A glutamate on a helix, flanked by hydrophobic residues, was the landmark of the site this antibody Fv was modelled against on Immunity protein 68 from Bacillales. All structures were computed, and each effect on binding was judged from a prediction model's assessment of the interface, not measured.

Target sequence: MMYIERWWGEYIGGTDDTYTLIDYFVNREFESDIPTEINVKNILQDFQLNNTREIKDLRQTKDIYYIIEKEFFQDIGCVINLLMDITAIILECQKNGKVHLTDLAGGIMDKNAVISLKVEKEEMAFLSGVLEDFIHNPLSYDLAEFCPEDDMREIAKACKEIITELNI

Starting Fv: VH: QVQLQESGAEVMKPGASVKISCKATGYSLLGHPMEWMKQRPGGGLEYIGEINLIFDSTYYNEKFKGKATFTADTSSNTAYMQLSSLTSEDSAVYYCARGLFNVEYWGQGTTLTVSS VL: DIELTQSPATLSVTPGDSVSLSCRASQSVDKYLHWYQQKSHEPPRLLIKYADELESGIPSRFSGSGSGTDFTLSINSVETEDFGMYFCGQSDDLPYTFGGGTKLEIK

This is the structural model for those sequences.
């Protein structure tokens, strides 16, 4: 049972962007008895987010995708969804050391599909800075085009709760 | 270890401007918004606002719009607050600070005295 | 703006006494209420975050309680180093605001 269960699956962890992120994690080979360690720096790089100086407006989503094969990729619809999902999973890994992809997806997956996220200070600071902006300005984000104002404020409250638990 | 070092005390005349610096060590200003507070003698703390360098954005408490201006120099890891059109009401101790939803780290304070 | 009202304004005690300081918000701030200590000529120091979480390095004689609008800072067995000013601050809504403070002084 995930520590983040109380948030995961409503808004955070419950979008098409969540499925894209989970597919990104599943697209690898898993070993028995050892969680697969994934560096958040590599996640951000694979989604074209590794140079924050070139991404000046994360309140909008432009050309955020991950490449499955040399010609095949999946788009992120709202980059803020991706960043909230990554941050929630970081919290899960801090609390329990690992997370089963079955628990993230709500389905049946390979029992060896277990990951752990490693996050360094620079990436944690980036995630924290963006999520703080979202918490204070949720209606300025492109996600607000798809969610009613009350839902956006509820998402921001959940995001604030998760960030508060991270103890950065 | 995180440290915030502010510039030294200032004595200014009414109508002048002053620029208070806050040098951060132990972390990068790029990753953490910088908060600014005012404390008058015998008074409580007032929140002036913040600068967020990821977004090149600032927030100012309505009470300080037009009074305070935030800038930063990332190469020296230093934040600045400029106070314009000084009056005796601006005489106070000014703090830079850092924290995610609470203020964990405070500068030592910069005492500003505005007198004729 | 959310107003924070602290009481009492001054609290005179003898070392060894136990005390409680009050902070009342004009509207709910959920758990986003923090307590700070400030000694003469020093910056504030975070004691309690999120109403009841003790900051690292703060002695366990300090504790916080409350949520919503009514909050309490408790000090069990006041020590001589505890005299000074205590402020509450909220981070639920911008602008962030602070209480007027409670002065803890030696009787």
């Amino acid at each position: 049972m995930m520590y983040i269960e109380r948030w995961w699956g409503e808004y955070i962890g419950g979008t098409d962007d969540t499925y894209t992120l989970i597919d990104y994690f599943v697209n690898r080979e898993f070993e028995s008895d050892i969680p697969t360690e994934i560096n958040v720096k590599n996640i951000l790089q694979d989604f074209q987010l590794n140079n924050t100086r070139e991404i000046k407006d994360l309140r909008q989503t432009k050309d955020i995708y991950y490449i499955i094969e040399k010609e095949f990729f999946q788009d992120i619809g709202c980059v803020i969804n991706l960043l909230m999902d990554i941050t929630a999973i970081i919290l899960e890994c801090q609390k329990n050391g690992k997370v089963h992809l079955t628990d993230l997806a709500g389905g049946i997956m390979d029992k060896n599909a277990v990951i752990s996220l490693k996050v360094e200070k620079e990436e944690m600071a980036f995630l924290s800075g963006v999520l703080e902006d979202f918490i204070h300005n949720p209606l300025s984000y492109d996600l607000a085009e798809f969610c009613p104002e009350d839902d956006m404020r509820e998402i921001a409250k959940a995001c604030k709760e998760i960030i508060t638990e991270l103890n950065i | 270890q995180v440290q915030l070092q502010e510039s030294g005390a200032e004595v200014m005349k009414p109508g002048a401007s002053v620029k208070i610096s806050c040098k951060a060590t132990g972390y990068s200003l790029l990753g953490h918004p910088m908060e600014w507070m005012k404390q008058r003698p015998g008074g409580g703390l007032e929140y002036i606002g913040e600068i967020n360098l990821i977004f090149d954005s600032t927030y100012y408490n309505e009470k300080f719009k037009g009074k305070a201006t935030f800038t930063a120099d990332t190469s020296s890891n230093t934040a600045y607050m400029q106070l314009s059109s000084l009056t005796s009401e601006d005489s106070a101790v000014y703090y830079c600070a850092r924290g995610l939803f609470n203020v964990e780290y405070w500068g030592q304070g910069t005492t500003l005295t505005v007198s004729s | 703006d959310i107003e924070l009202t602290q009481s009492p304004a001054t609290l005179s005690v003898t070392p060894g006494d136990s005390v409680s300081l009050s902070c009342r918000a004009s509207q709910s701030v959920d758990k986003y209420l923090h307590w700070y200590q400030q000694k003469s000529h020093e910056p504030p120091r975070l004691l309690i975050k999120y109403a009841d979480e003790l900051e690292s390095g703060i002695p366990s004689r300090f504790s916080g309680s409350g949520s919503g609008t009514d909050f309490t800072l408790s000090i069990n067995s006041v020590e001589t180093e505890d005299f000074g000013m205590y402020f509450c601050g909220q981070s639920d809504d911008l602008p962030y605001t602070f209480g007027g403070g409670t002065k803890l002084e030696i009787k």

Numbering ran sequentially along each chain, without an antibody scheme. In the starting model, heavy Ile54 and Phe55 of CDR-H2 covered target Gly129, Val130 and Asp133, while heavy Leu100 and Phe101 of CDR-H3 converged on target Ile163. The landmark, target Glu132, lay against heavy Leu100 and near heavy Glu35 and Glu50. The light chain met target His136, Lys160, Thr164 and Asn167. Each variant was made from, and compared with, the best design so far, called the baseline.

Light Tyr50→Phe was inferior by the score and was dropped. The CDR-L2 tyrosine had rested on target Thr164, and without its hydroxyl the complex could not be placed reliably. This suggested that the polar tip mattered, although no hydrogen bond had been seen from it.

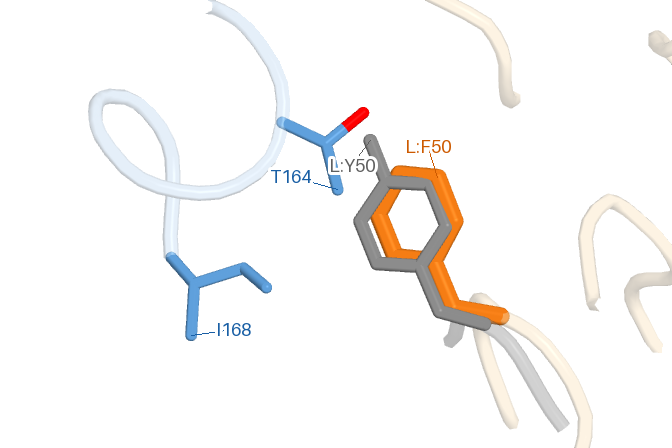
Light Tyr50→Phe beside target Thr164 and Ile168, with the old side chain gray, the new one orange and target residues blue. Each close-up shows one of several predicted models, with close polar atoms joined by dashes; the text follows the consensus of the predictions, so the two can differ.

Heavy Glu35→Asn was expected to enhance affinity and became the baseline. This CDR-H1 position had held a negative charge close to target Glu132. The neutral asparagine made no lasting target contact, so the gain probably came from relieving repulsion.

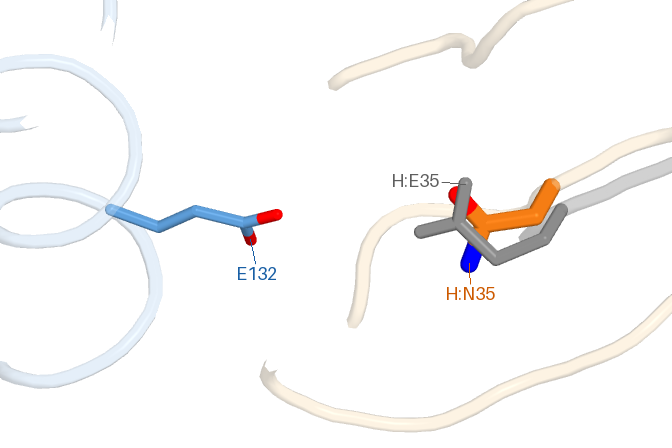
Heavy Glu35→Asn with target Glu132.

Light Lys49→Tyr was far inferior by the score. In the baseline this framework lysine only grazed target Asn167, yet the tyrosine variant had no dependable binding mode. So faint a contact hardly explained the loss, though the ring may have crowded the neighbouring loops. Lysine stayed.

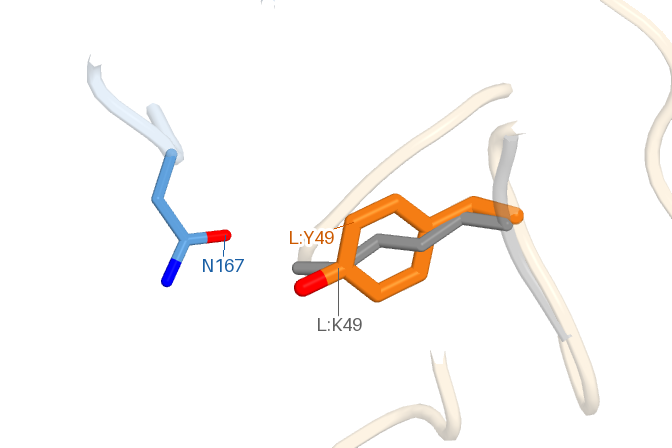
Light Lys49→Tyr laid onto the earlier design's pose, near target Asn167.

Heavy Pro33→Lys was expected to reduce affinity sharply and was discarded. The CDR-H1 proline had just brushed target Glu132, so a salt bridge looked plausible, but with lysine the docking became uncertain. The loop may have needed proline's rigidity, or lacked room for a long side chain.

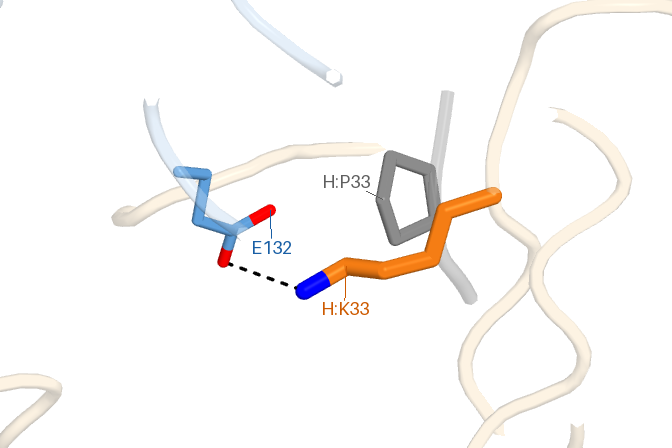
Heavy Pro33→Lys with target Glu132.

Heavy Ser28→Asp was superior by the score and was carried forward. Neither side chain at this CDR-H1 position held a steady target contact in this comparison. Elsewhere, heavy Pro33 settled onto target Glu132, while light Asp92 lost a salt bridge to target Lys160. The benefit may have come from a small shift in how the loop sat.

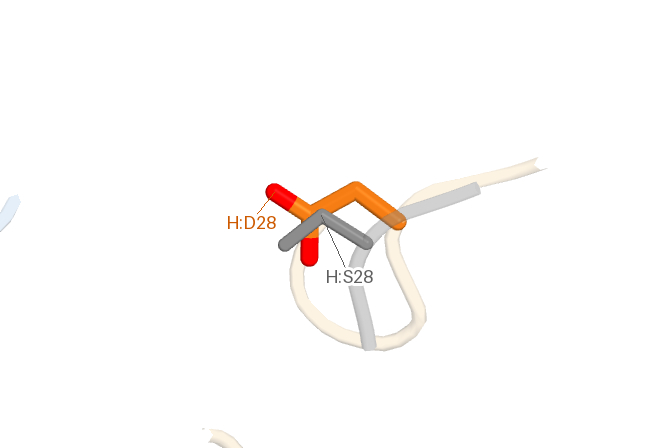
Heavy Ser28→Asp, with no target residue close enough to draw.

Heavy Leu100→Trp left the score about level, so leucine remained. It had packed against target Glu132, Ile163 and Ile168. The larger indole kept Glu132 but exchanged the isoleucines for target Ser128, Gly129 and Asn167, and heavy His32 came off target Ala125. The new packing apparently just made up for the old.

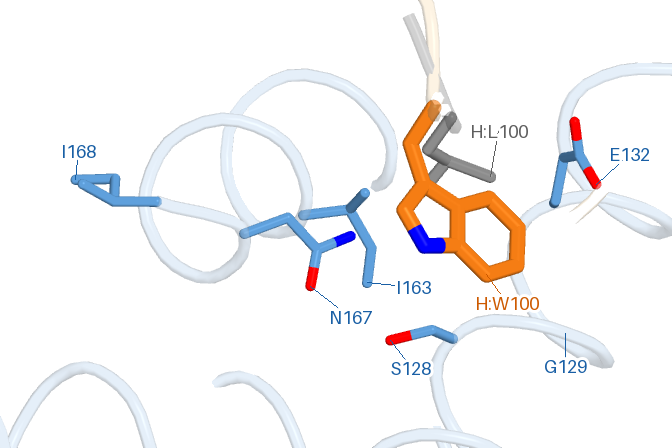
Heavy Leu100→Trp among target Ser128, Gly129, Glu132, Ile163, Asn167 and Ile168.

Heavy Asn52→Gly/Phe101→Gly was expected to reduce affinity greatly and was not kept. In CDR-H2, the asparagine had hydrogen-bonded to the backbone of target Gly129; in CDR-H3, the phenylalanine had lain on target Ile135 and Lys160. With both side chains gone, and the loops presumably looser, no convincing complex emerged. The loss could not be apportioned between the two mutations.

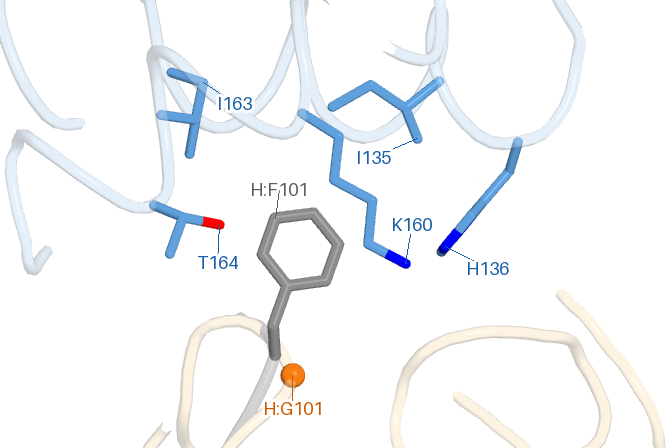
Heavy Phe101→Gly laid onto the earlier design's pose, facing target Ile135, His136, Lys160, Ile163 and Thr164.

Heavy Val103→Phe proved superior by the score and entered the baseline. Neither residue engaged the target consistently, so contacts did not explain the gain. The larger ring may have supported CDR-H3 from within the antibody.

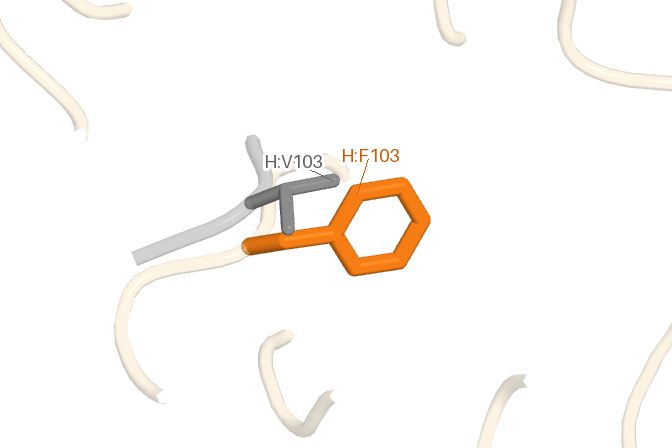
Heavy Val103→Phe, with no target residue near enough to show.

Heavy His32→Phe made little difference to predicted affinity, and histidine stayed. Both rings at this CDR-H1 position lay against target Ala125. Heavy Phe101 gained packing on target Glu132, perhaps offsetting the hydrogen bonds lost from light Lys49 to target Asn167 and from the light Asp92 backbone to target Lys160.

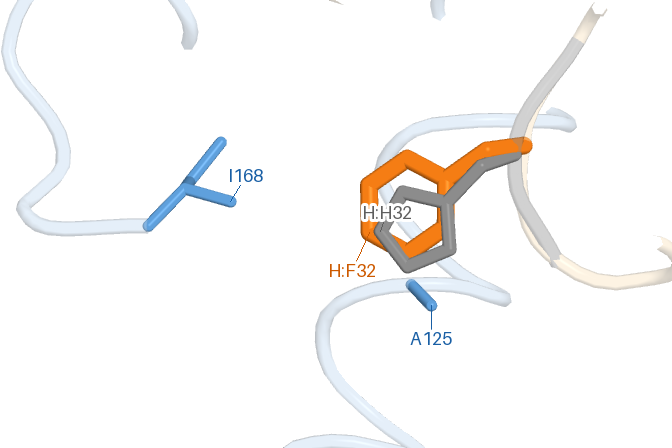
Heavy His32→Phe beside target Ala125 and Ile168.

Heavy Leu29→Ile scored much like the baseline and was not adopted. Neither isomer made a persistent target contact, and CDR-H1 seemed to accommodate either shape.

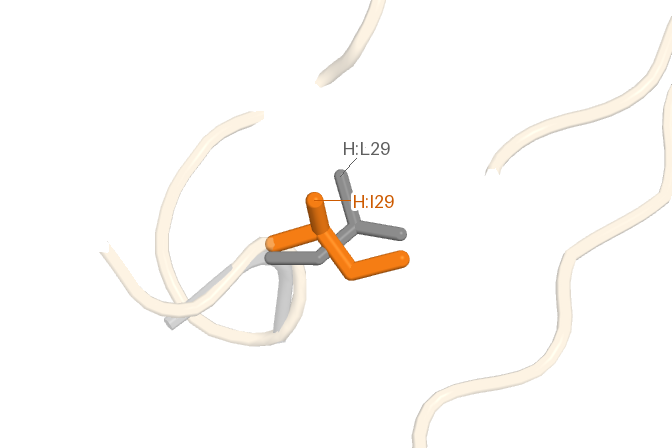
Heavy Leu29→Ile, with no target residue within drawing range.

Heavy Leu30→Ile was roughly neutral by the score, leaving the baseline unchanged. The CDR-H1 leucine had leaned on target Arg53, which isoleucine scarcely reached. Heavy Phe101 picked up target Ile163 and light Lys49 lost its hydrogen bond to target Asn167, changes that appeared to balance.

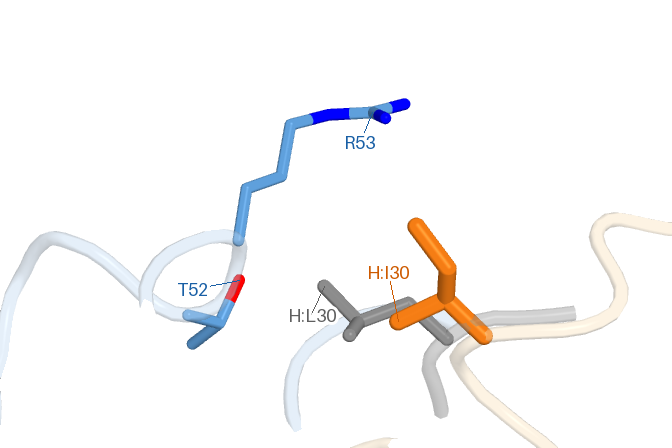
Heavy Leu30→Ile beside target Thr52 and Arg53.

Light Asp30→Glu was expected to leave affinity about the same and was not retained. The CDR-L1 aspartate had no regular partner. The longer glutamate formed a salt bridge with target Lys157 but also approached target Glu161, so attraction and repulsion probably cancelled.

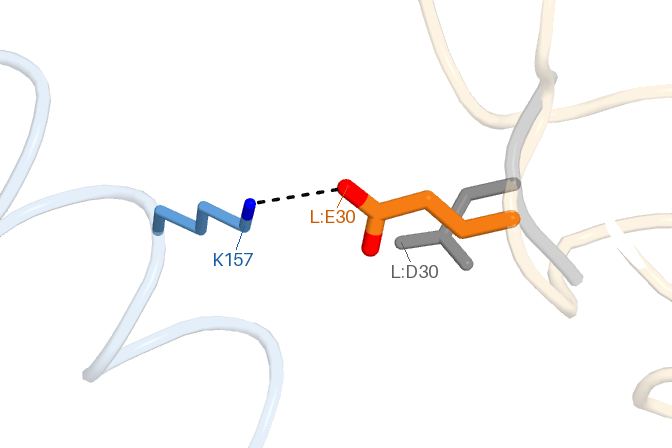
Light Asp30→Glu with target Lys157.

Heavy Leu53→Pro/Ile54→Leu was expected to enhance affinity, and both CDR-H2 mutations were kept. Heavy position 53 still had no steady partner, and the new leucine covered target Phe126, Gly129 and Val130 as isoleucine had. The differences lay elsewhere: heavy Glu50 was no longer close to target Glu132 and hydrogen-bonded to target His136, while heavy Phe101 gained target Ile163. A reshaped or stiffer loop may have improved the fit, but neither mutation could be credited alone.

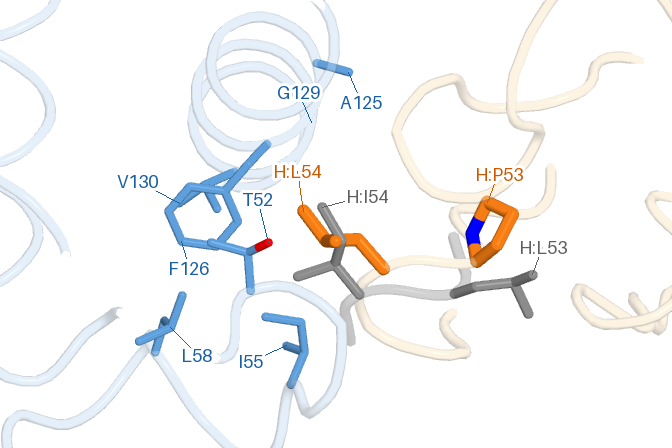
Heavy Leu53→Pro/Ile54→Leu among target Thr52, Ile55, Leu58, Ala125, Phe126, Gly129 and Val130.

Heavy Asn52→Thr came out far inferior by the score, so asparagine remained. The hydrogen bond to the target Gly129 backbone vanished, probably because the shorter, branched threonine could not reach it. Heavy Asp28 lost a salt bridge it had by then formed with target Arg53, and heavy His32 and Leu54 left target Ala125 and Gly129, respectively. New packing by heavy Phe55 on target Gly129 and heavy Leu100 on target Asn167 did not compensate. The amide seemed to hold this side of the interface in register.

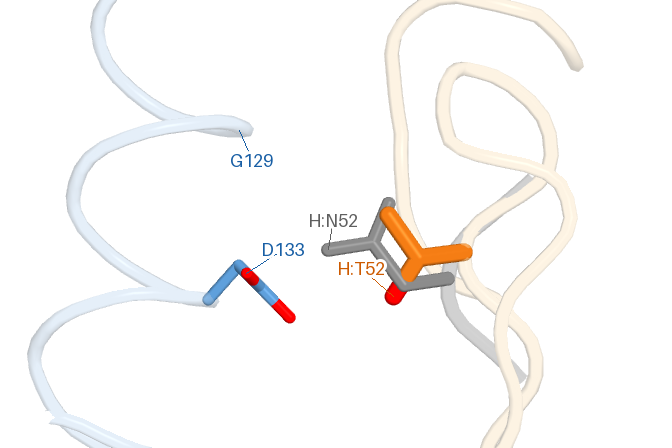
Heavy Asn52→Thr beside target Gly129 and Asp133.

Heavy Leu30→Arg was expected to reduce affinity and was rejected. Arginine still packed against target Arg53 but put two positive charges together. Packing was also lost between heavy His32 and target Ala125, heavy Leu54 and target Val130, and heavy Leu100 and target Ile168. Since isoleucine had been tolerated with little contact, repulsion was the likely cause.

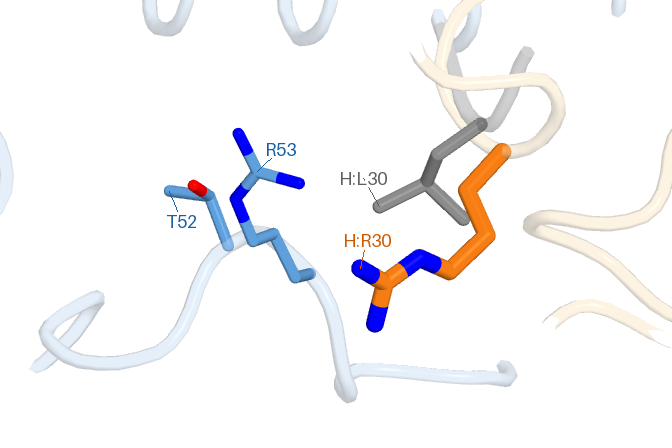
Heavy Leu30→Arg beside target Thr52 and Arg53.

Heavy Leu54→Val was on a par with the baseline, which kept leucine. The smaller side chain held target Gly129 and Val130 but fell short of Phe126, and heavy Leu100 and Phe101 lost target Ile168 and Ile163, respectively. The contacts did not explain why these losses cost so little.

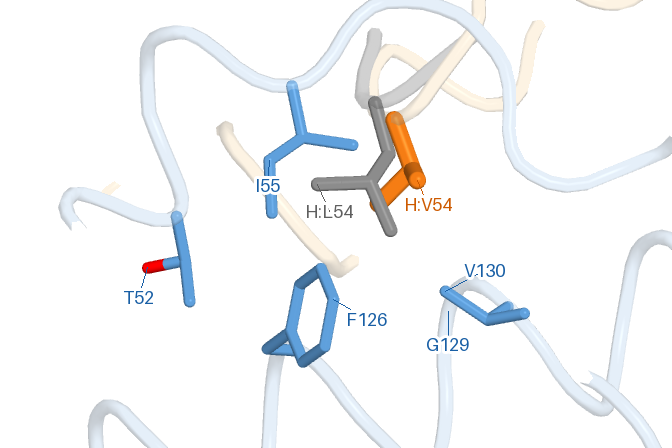
Heavy Leu54→Val among target Thr52, Ile55, Phe126, Gly129 and Val130.

The best design overall carried heavy Ser28→Asp/Glu35→Asn/Leu53→Pro/Ile54→Leu/Val103→Phe and an unchanged light chain. It was far superior to the start by the score, and its interface was predicted with confidence.

Final Fv: VH: QVQLQESGAEVMKPGASVKISCKATGYDLLGHPMNWMKQRPGGGLEYIGEINPLFDSTYYNEKFKGKATFTADTSSNTAYMQLSSLTSEDSAVYYCARGLFNFEYWGQGTTLTVSS VL: DIELTQSPATLSVTPGDSVSLSCRASQSVDKYLHWYQQKSHEPPRLLIKYADELESGIPSRFSGSGSGTDFTLSINSVETEDFGMYFCGQSDDLPYTFGGGTKLEIK

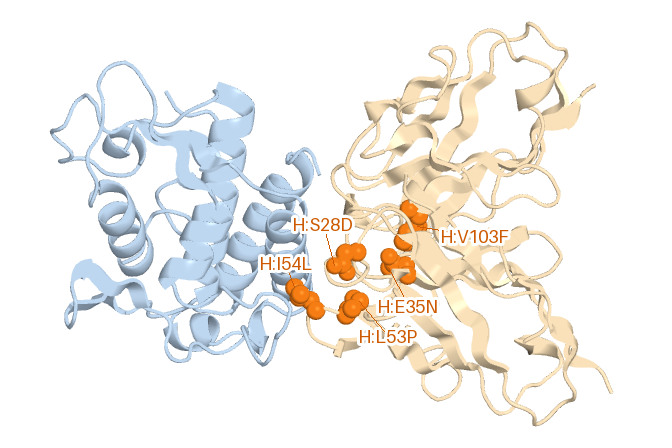
The whole final complex, with the target pale blue, the binder pale orange and the side chains that differ from the start as orange spheres.

Against this target, the predictions favored an asparagine at heavy 52 bonded to the target Gly129 backbone, surrounded by hydrophobic packing. That meant an aliphatic residue at heavy 54 and phenylalanine at heavy 55 over target Val130, a ring at heavy 32 on target Ala125, and proline at heavy 33 on target Glu132. Large hydrophobic residues at heavy 100 and 101 covered the surface around target Ile163. The light chain contributed tyrosines at 32 and 50 on target Thr164, backbone hydrogen bonds from 91 and 92 to target Lys160, and Leu94 and Tyr96 at target His136. Heavy Phe103 and the heavy Pro53/Leu54 pair seemed to help indirectly.

For charge, the predictions preferred a neutral residue at heavy 35 near target Glu132, and an acid at heavy 28 with an uncharged aliphatic residue at heavy 30 near target Arg53. Extra bulk at heavy 100 and a longer acid at light 30 brought no predicted gain. The choices they disfavored were arginine at heavy 30, lysine at heavy 33, tyrosine at light 49, loss of the hydroxyl at light 50, and both changes that removed the amide at heavy 52.